# Nanobody substitutions against a plasmid maintenance system killer protein

This site on the plasmid maintenance system killer protein poses a problem of mixed chemistry. A strand edge offers backbone hydrogen bonds beside hydrophobic side chains, while the surrounding helices and loops place acidic residues next to basic ones. A binder has to cover the nonpolar surface without burying polar groups unpaired. All structures and binding effects described here come from computation, and none has been measured.

Target sequence: MVVTFGEAYLRDLYEKGKTDAKKHRYQPDVIRRYQKCIDFLLDAKKVEELLLINSLNYEMLKGDKAGISSVRVNNKYRVEFTVRDSIEEPIVTVCNIIELSNHYK

Starting nanobody: QVQLVESGGGMVQPGGSLRLSCAASGFTVSRYLMSWVRRAPGKGPEWVSTISGREGSTSYADSVKGRFTISRDNAKNTLYLQMNSLKPEDTALYYCTAILQVKLPSEGPFKIYWGQGTQVTVSS

The two are predicted to dock like this:
Amino acid sequence: MVVTFGEAYLRDLYEKGKTDAKKHRYQPDVIRRYQKCIDFLLDAKKVEELLLINSLNYEMLKGDKAGISSVRVNNKYRVEFTVRDSIEEPIVTVCNIIELSNHYK
Amino acid sequence: QVQLVESGGGMVQPGGSLRLSCAASGFTVSRYLMSWVRRAPGKGPEWVSTISGREGSTSYADSVKGRFTISRDNAKNTLYLQMNSLKPEDTALYYCTAILQVKLPSEGPFKIYWGQGTQVTVSS
Repeated sequence: MVVTFGEAYLRDLYEKGKTDAKKHRYQPDVIRRYQKCIDFLLDAKKVEELLLINSLNYEMLKGDKAGISSVRVNNKYRVEFTVRDSIEEPIVTVCNIIELSNHYK
Repeated sequence: QVQLVESGGGMVQPGGSLRLSCAASGFTVSRYLMSWVRRAPGKGPEWVSTISGREGSTSYADSVKGRFTISRDNAKNTLYLQMNSLKPEDTALYYCTAILQVKLPSEGPFKIYWGQGTQVTVSS
């Protein structure tokens, strides 16, 4: 699939393994796992394939986050994203990364 | 500028083989979702195969599974399509396409790049 990043820090974490933003400092293990999550999105051809990867715990969120998808980074963090298909051929699924989110209570 | 140049098309008998190449310039192929798309005479575009992601995951249309193999060589910045057991139904103009897999919204809308195509003709 194709990935867009809703904020620059999300792309920096994926491409550089770091970001200059103080409020987005994560442990190196979290960053490495985040990068792997993005790689799973890039390798899959559609979101249904993510269900076959048990460690991702793919789910569609509910309530005020309805329409947002998530995959697990670790016990504390998840990647939240939206999903759409392109309009023209070749049809590709686009995942827009919204947040590397601390898990909610 | 992004450029895609296909080559390796030609005429071949049923059951024959061809290898198509797509030389890419202006970008790194591993950062792009790369596909082969074909147009038979009088028909719309038909997706054939895709390679994507850092690991190079592949997918195929049902009509070509087991006969066609997509691959890429990141060092040569080139995409390949190995076509075996060719059938008359495979006769088409074959296009290489590319779309950037990772971007920011500020980098503009998604753009699908197309080559000019290479003709494959399968006939007796």

Numbering is sequential along each chain and follows no antibody scheme. In the starting design, CDR3 residues Q101 and K103 pair with the backbone of target V3 and F5, while CDR2 faces target D39, D43 and K45. Each variant is compared with the reference, the best design up to that point.

## S57D and L100V

With S57D and L100V, the nanobody is a much poorer predicted binder. In the reference, S57 hydrogen-bonds to target D43 and L100 only grazes target V2. The variant has no reliable pose. Repulsion between the new aspartate and target D43 is a plausible cause, though L100V may contribute.

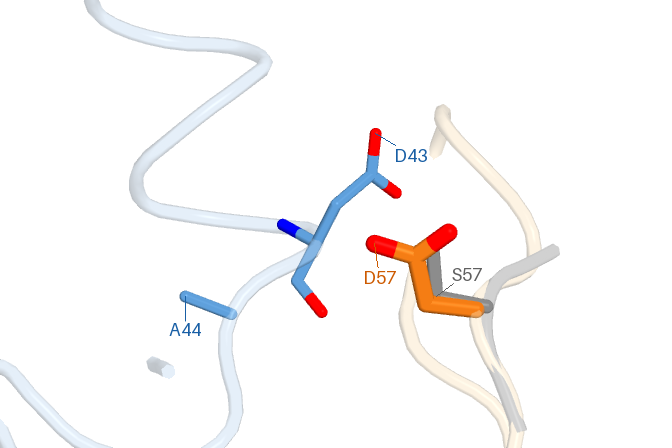
S57D is overlaid on the reference pose near target D43 and A44, with the old side chain gray, the new one orange and target residues blue. Here and below, any dashes link polar atoms that lie close in one sampled model; only those that persist from model to model count as bonds in the text.

## F110V

F110V leaves predicted binding about the same. The CDR3 phenylalanine lies against target V2, T4 and V94, of which valine keeps only V94. Several polar contacts disappear elsewhere, while binder V37 and W114 meet target P90, perhaps compensating. The substitution is not kept.

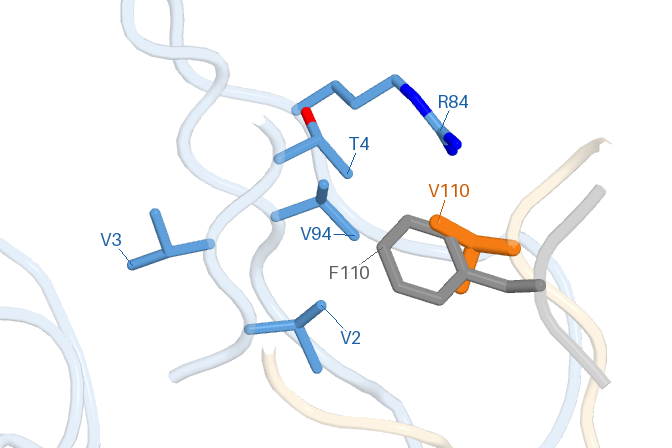
F110V is shown with target V2, T4 and V94.

## P105Y and E107G

Together, P105Y and E107G are predicted to weaken binding greatly. Glycine cannot form the salt bridge that E107 makes with target R11, and tyrosine replaces a rigid proline that brushes target F5. Either could unsettle CDR3, but the variant cannot be placed with confidence.

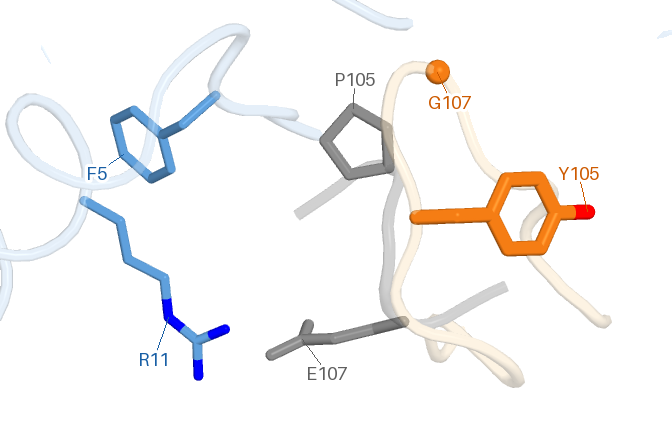
P105Y and E107G are overlaid on the reference pose beside target F5 and R11.

## F110S

The calculation is essentially indifferent to F110S, so the reference stands. Serine gives up the ring's packing and just reaches target V2, while new contacts form elsewhere with target P90 and F5. An aromatic side chain appears dispensable here.

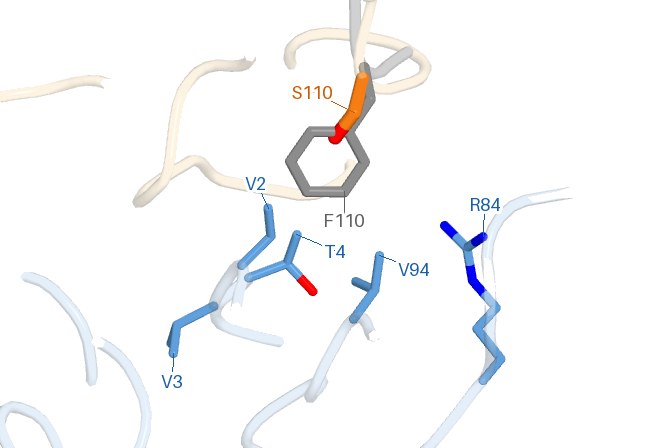
F110S appears beside target V2, T4 and V94.

## V102I and K103G

V102I with K103G makes no appreciable difference to predicted binding and is not retained. Isoleucine adds target Y14 to valine's contacts with target F5 and L42. Glycine preserves the backbone hydrogen bonds to target V3 and F5, so this strand pairing does not seem to require the lysine side chain.

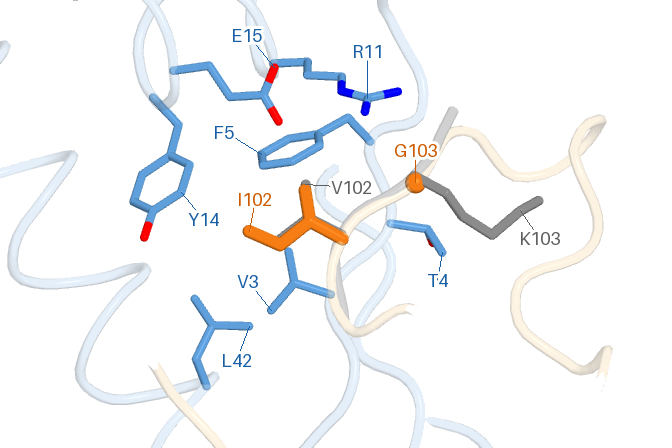
V102I and K103G are shown with target V3, F5, Y14 and L42.

## S57T and K103Q

The variant carrying S57T and K103Q is a better predicted binder and becomes the reference. Position 57 trades a hydrogen bond to target D43 for packing against target K45, while Q103 keeps the backbone pairing. Threonine's methyl group may suit the lysine's aliphatic stem, but other contacts also shift, and neither substitution is tested alone.

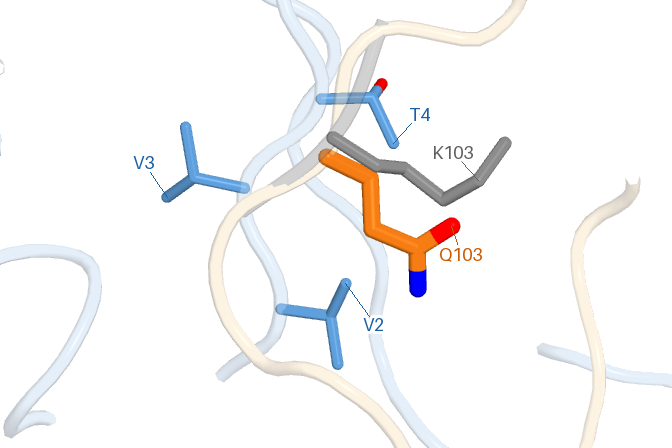
K103Q is shown alongside target V2, V3 and T4.

## L33D and S52Y

L33D and S52Y are strongly disfavored by the calculation. In the reference, L33 in CDR1 lightly touches target V92, as S52 in CDR2 does target L42. No dependable pose emerges for the variant. A carboxylate beside valine could be costly to desolvate, and tyrosine may be too bulky.

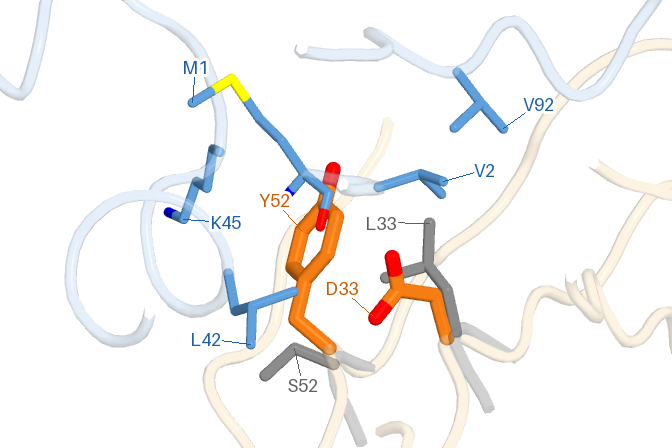
L33D and S52Y are overlaid on the reference pose near target L42, K45 and V92.

## Q103E and F110P

Combining Q103E with F110P is predicted to diminish binding sharply. Proline retains the contact with target V94, but position 103 loses its backbone bond to target F5. Binder L104 also leaves that phenylalanine, and binder E107 loses its salt bridge to target R11, suggesting a general loosening of CDR3.

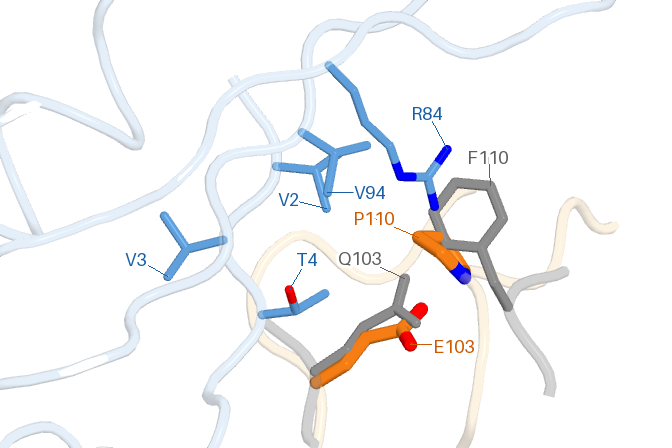
Q103E and F110P are shown with target V3, T4 and V94.

## S59A and I112L

S59A and I112L yield a poorer predicted binder. Position 59 still rests against target K45, and position 112 against target P90. The contacts do not explain the decline.

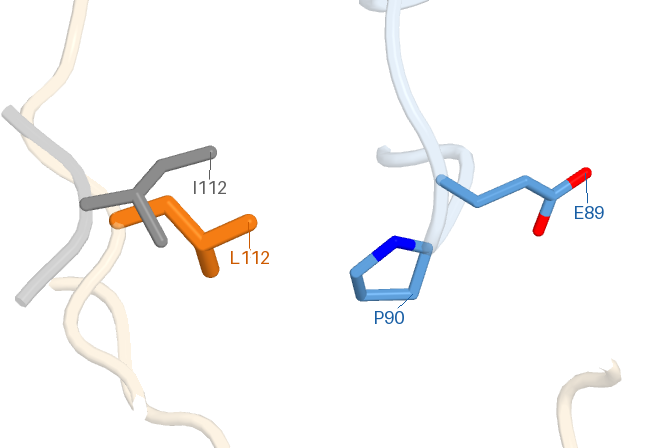
I112L appears next to target E89 and P90.

## F110P

On its own, F110P has little effect on predicted binding and is not kept. Packing against target V94 gives way to a glancing contact with target T4, and binder L104 again leaves target F5. The large loss with Q103E and F110P therefore probably comes from the glutamate, alone or in combination with proline.

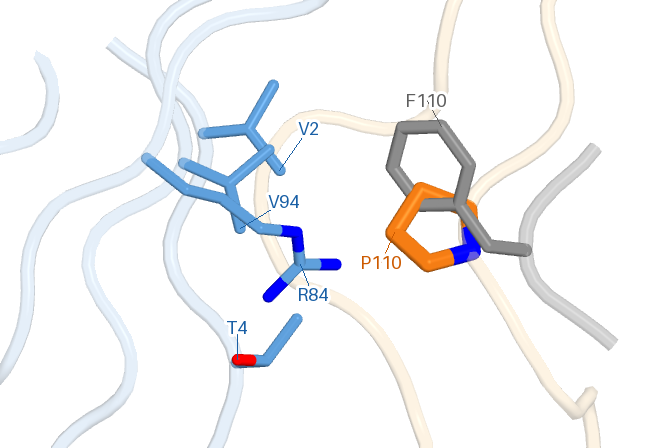
F110P is shown with target T4 and V94.

## R54D and Q101Y

With R54D and Q101Y, the nanobody is expected to be a far weaker binder. In the reference, R54 forms salt bridges with target D39 and D43, while Q101 hydrogen-bonds to the backbone of target M1, V3 and L42. The variant's placement is uncertain, but aspartate would face like charges, and tyrosine is unlikely to reproduce the amide's bonds.

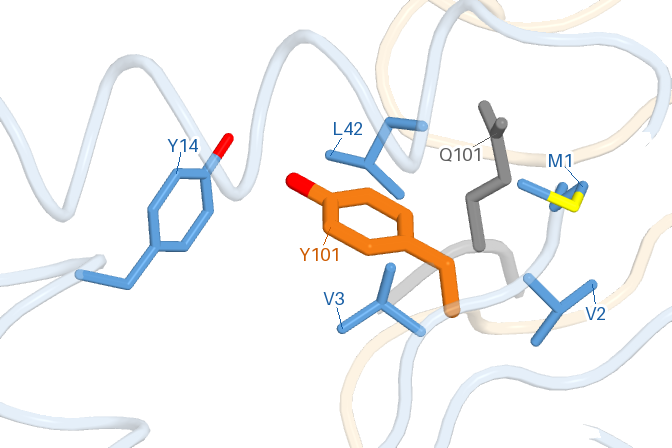
Q101Y is shown among target M1, V3, Y14 and L42.

## S52F and L104D

S52F paired with L104D is predicted to weaken binding severely, and no convincing complex results. In the reference, L104 covers target F5, A8 and R11. Aspartate might complement the arginine but would suit the nonpolar pair badly. Phenylalanine may also crowd the place where S52 skims target L42.

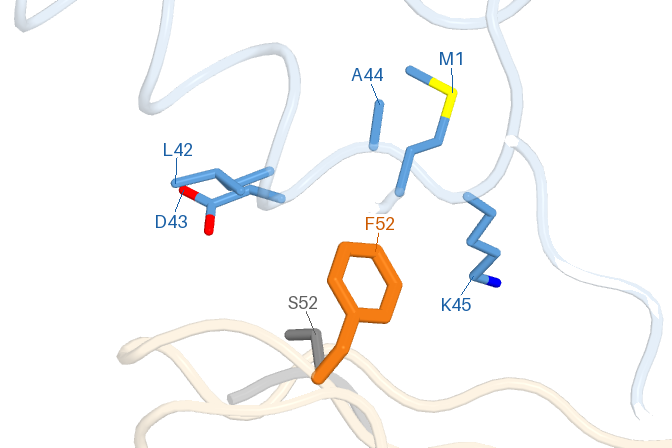
S52F is overlaid on the reference pose near target L42, D43 and K45.

## E55Y and T97V

The calculation heavily disfavors E55Y with T97V. Binder E55 lies against the like-charged target D43, and binder T97 against target P90. Removing the repulsion should help, so the ring's bulk or the loss of threonine's hydroxyl may outweigh it. Without a trustworthy pose, the cause stays open.

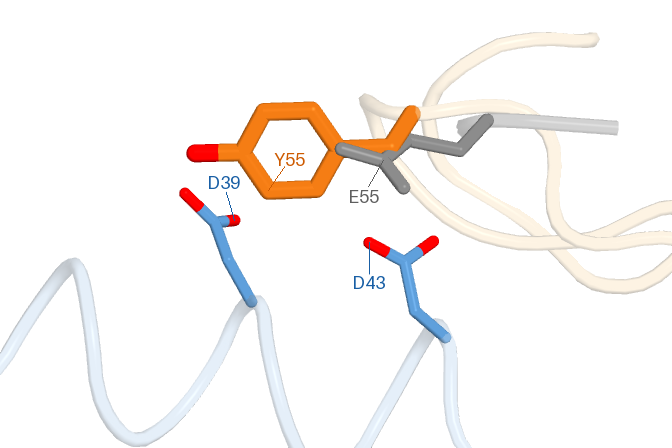
E55Y is shown with target D39 and D43.

## S52V and F110M

Predicted binding holds steady with S52V and F110M, and neither is carried forward. Valine extends serine's light touch on target L42 to several neighbors without packing firmly on any. Position 110 exchanges target V94 for target V92, one nonpolar partner for another.

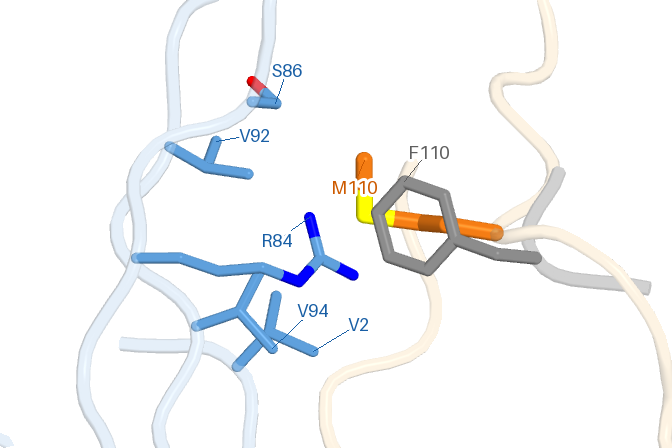
F110M appears beside target V92 and V94.

## S59Y and L104H

S59Y and L104H make a much poorer predicted binder, with no well-defined pose. Tyrosine may not fit where S59 meets target K45, and histidine is more polar than the leucine covering target F5 and A8. As with L104D, lost hydrophobic packing is a possible but unproven cause.

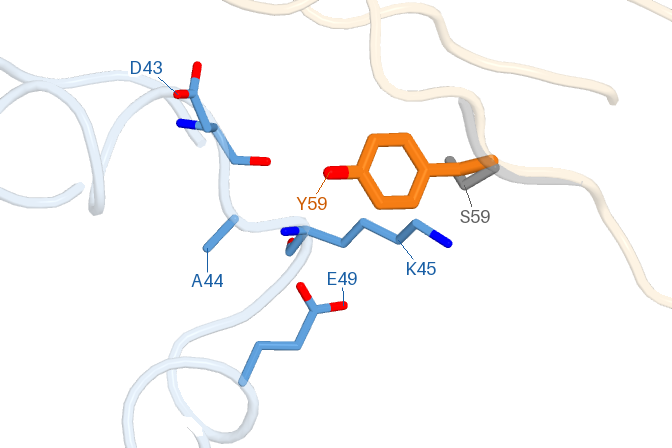
S59Y is overlaid on the reference pose near target K45 and E49.

## S52L and E55R

S52L and E55R are predicted to boost binding greatly, and both enter the reference. Leucine packs against target D43, whereas serine only grazes target L42. Arginine keeps position 55 against target D43 while reversing the like charge. Better filling and charge complementarity are both reasonable explanations, and their shares cannot be separated.

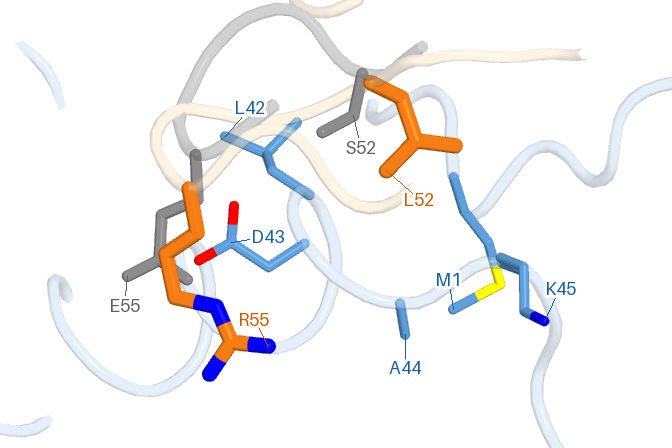
S52L and E55R are shown with target L42, D43 and K45.

## L100P

L100P is about neutral in the calculation and is not retained. Leucine and proline each make only marginal contact with target V2, so this side chain seems to contribute little to the interface.

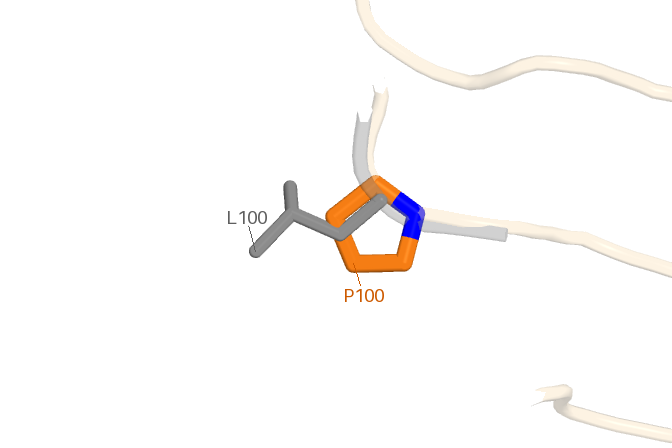
L100P is shown with no target residue close enough to draw.

## L52M

L52M is predicted to strengthen binding and joins the reference. The side chain's packing moves from target D43 to target K45, whose aliphatic stem may suit flexible, unbranched methionine. Binder Q101, L104 and P105 also gain contacts with target L42, A8 and T4, respectively.

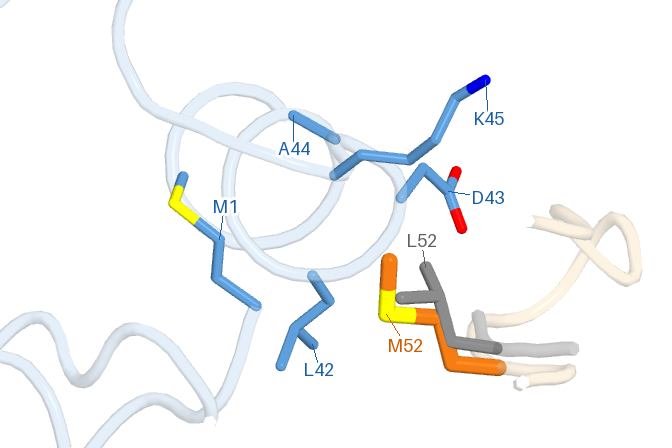
L52M appears beside target D43, A44 and K45.

## R55T and P105Y

The variant with R55T and P105Y is expected to be a much weaker binder. Threonine still touches target D43 but loses the salt bridge that R55 makes in this reference, and binder R54 and T57 lose hydrogen bonds to the same aspartate. Tyrosine stays against target T4 and adds a backbone bond to target F5. The contacts point to CDR2, although both variants containing P105Y fare badly.

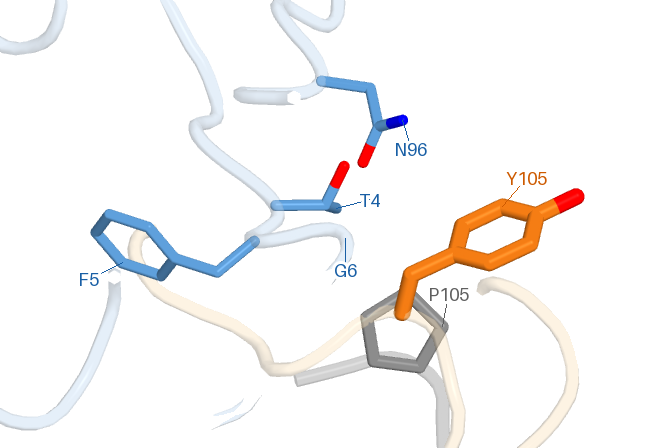
P105Y is shown with target T4, F5 and G6.

## S52M, E55R, S57T and K103Q together

The best design overall carries these four substitutions. It is a far better predicted binder than the starting nanobody, and its interface is modelled with confidence.

Final sequence: QVQLVESGGGMVQPGGSLRLSCAASGFTVSRYLMSWVRRAPGKGPEWVSTIMGRRGTTSYADSVKGRFTISRDNAKNTLYLQMNSLKPEDTALYYCTAILQVQLPSEGPFKIYWGQGTQVTVSS

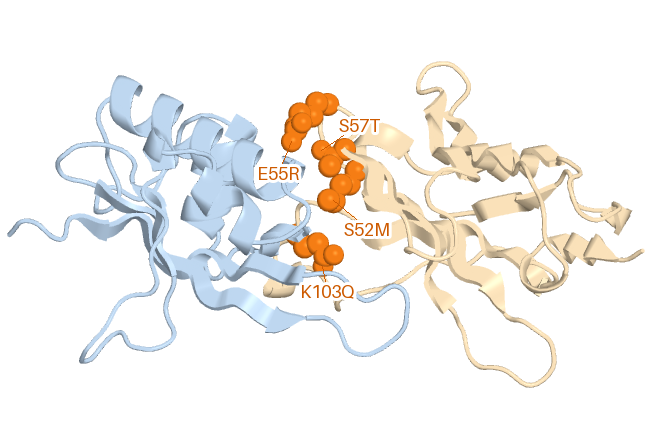
The whole complex shows the target in pale blue and the binder in pale orange, with side chains that differ from the start as orange spheres.

The predictions favor a CDR3 that pairs with the backbone of target V3 and F5. In the best design, glutamines at binder positions 101 and 103 make this pairing, hydrophobic V102 and L104 cover the surface around target F5, and E107 meets target R11. Binder position 110 tolerates varied side chains, and position 100 accepts proline.

In CDR2, the predictions favor arginines at 54 and 55 facing target D39 and D43, with methionine at 52 and small hydroxyl-bearing residues at 57 and 59 against target K45. Only the methionine's benefit is isolated by a single substitution.

On the evidence of paired substitutions, the predictions argue against acidic residues at binder positions 33, 54, 55, 57 and 103, polar replacements for L104, and aromatic rings at 52, 55, 59, 101 and 105. Overall, they favor keeping the strand pairing and its hydrophobic cover intact while meeting the target's aspartates with positive charge.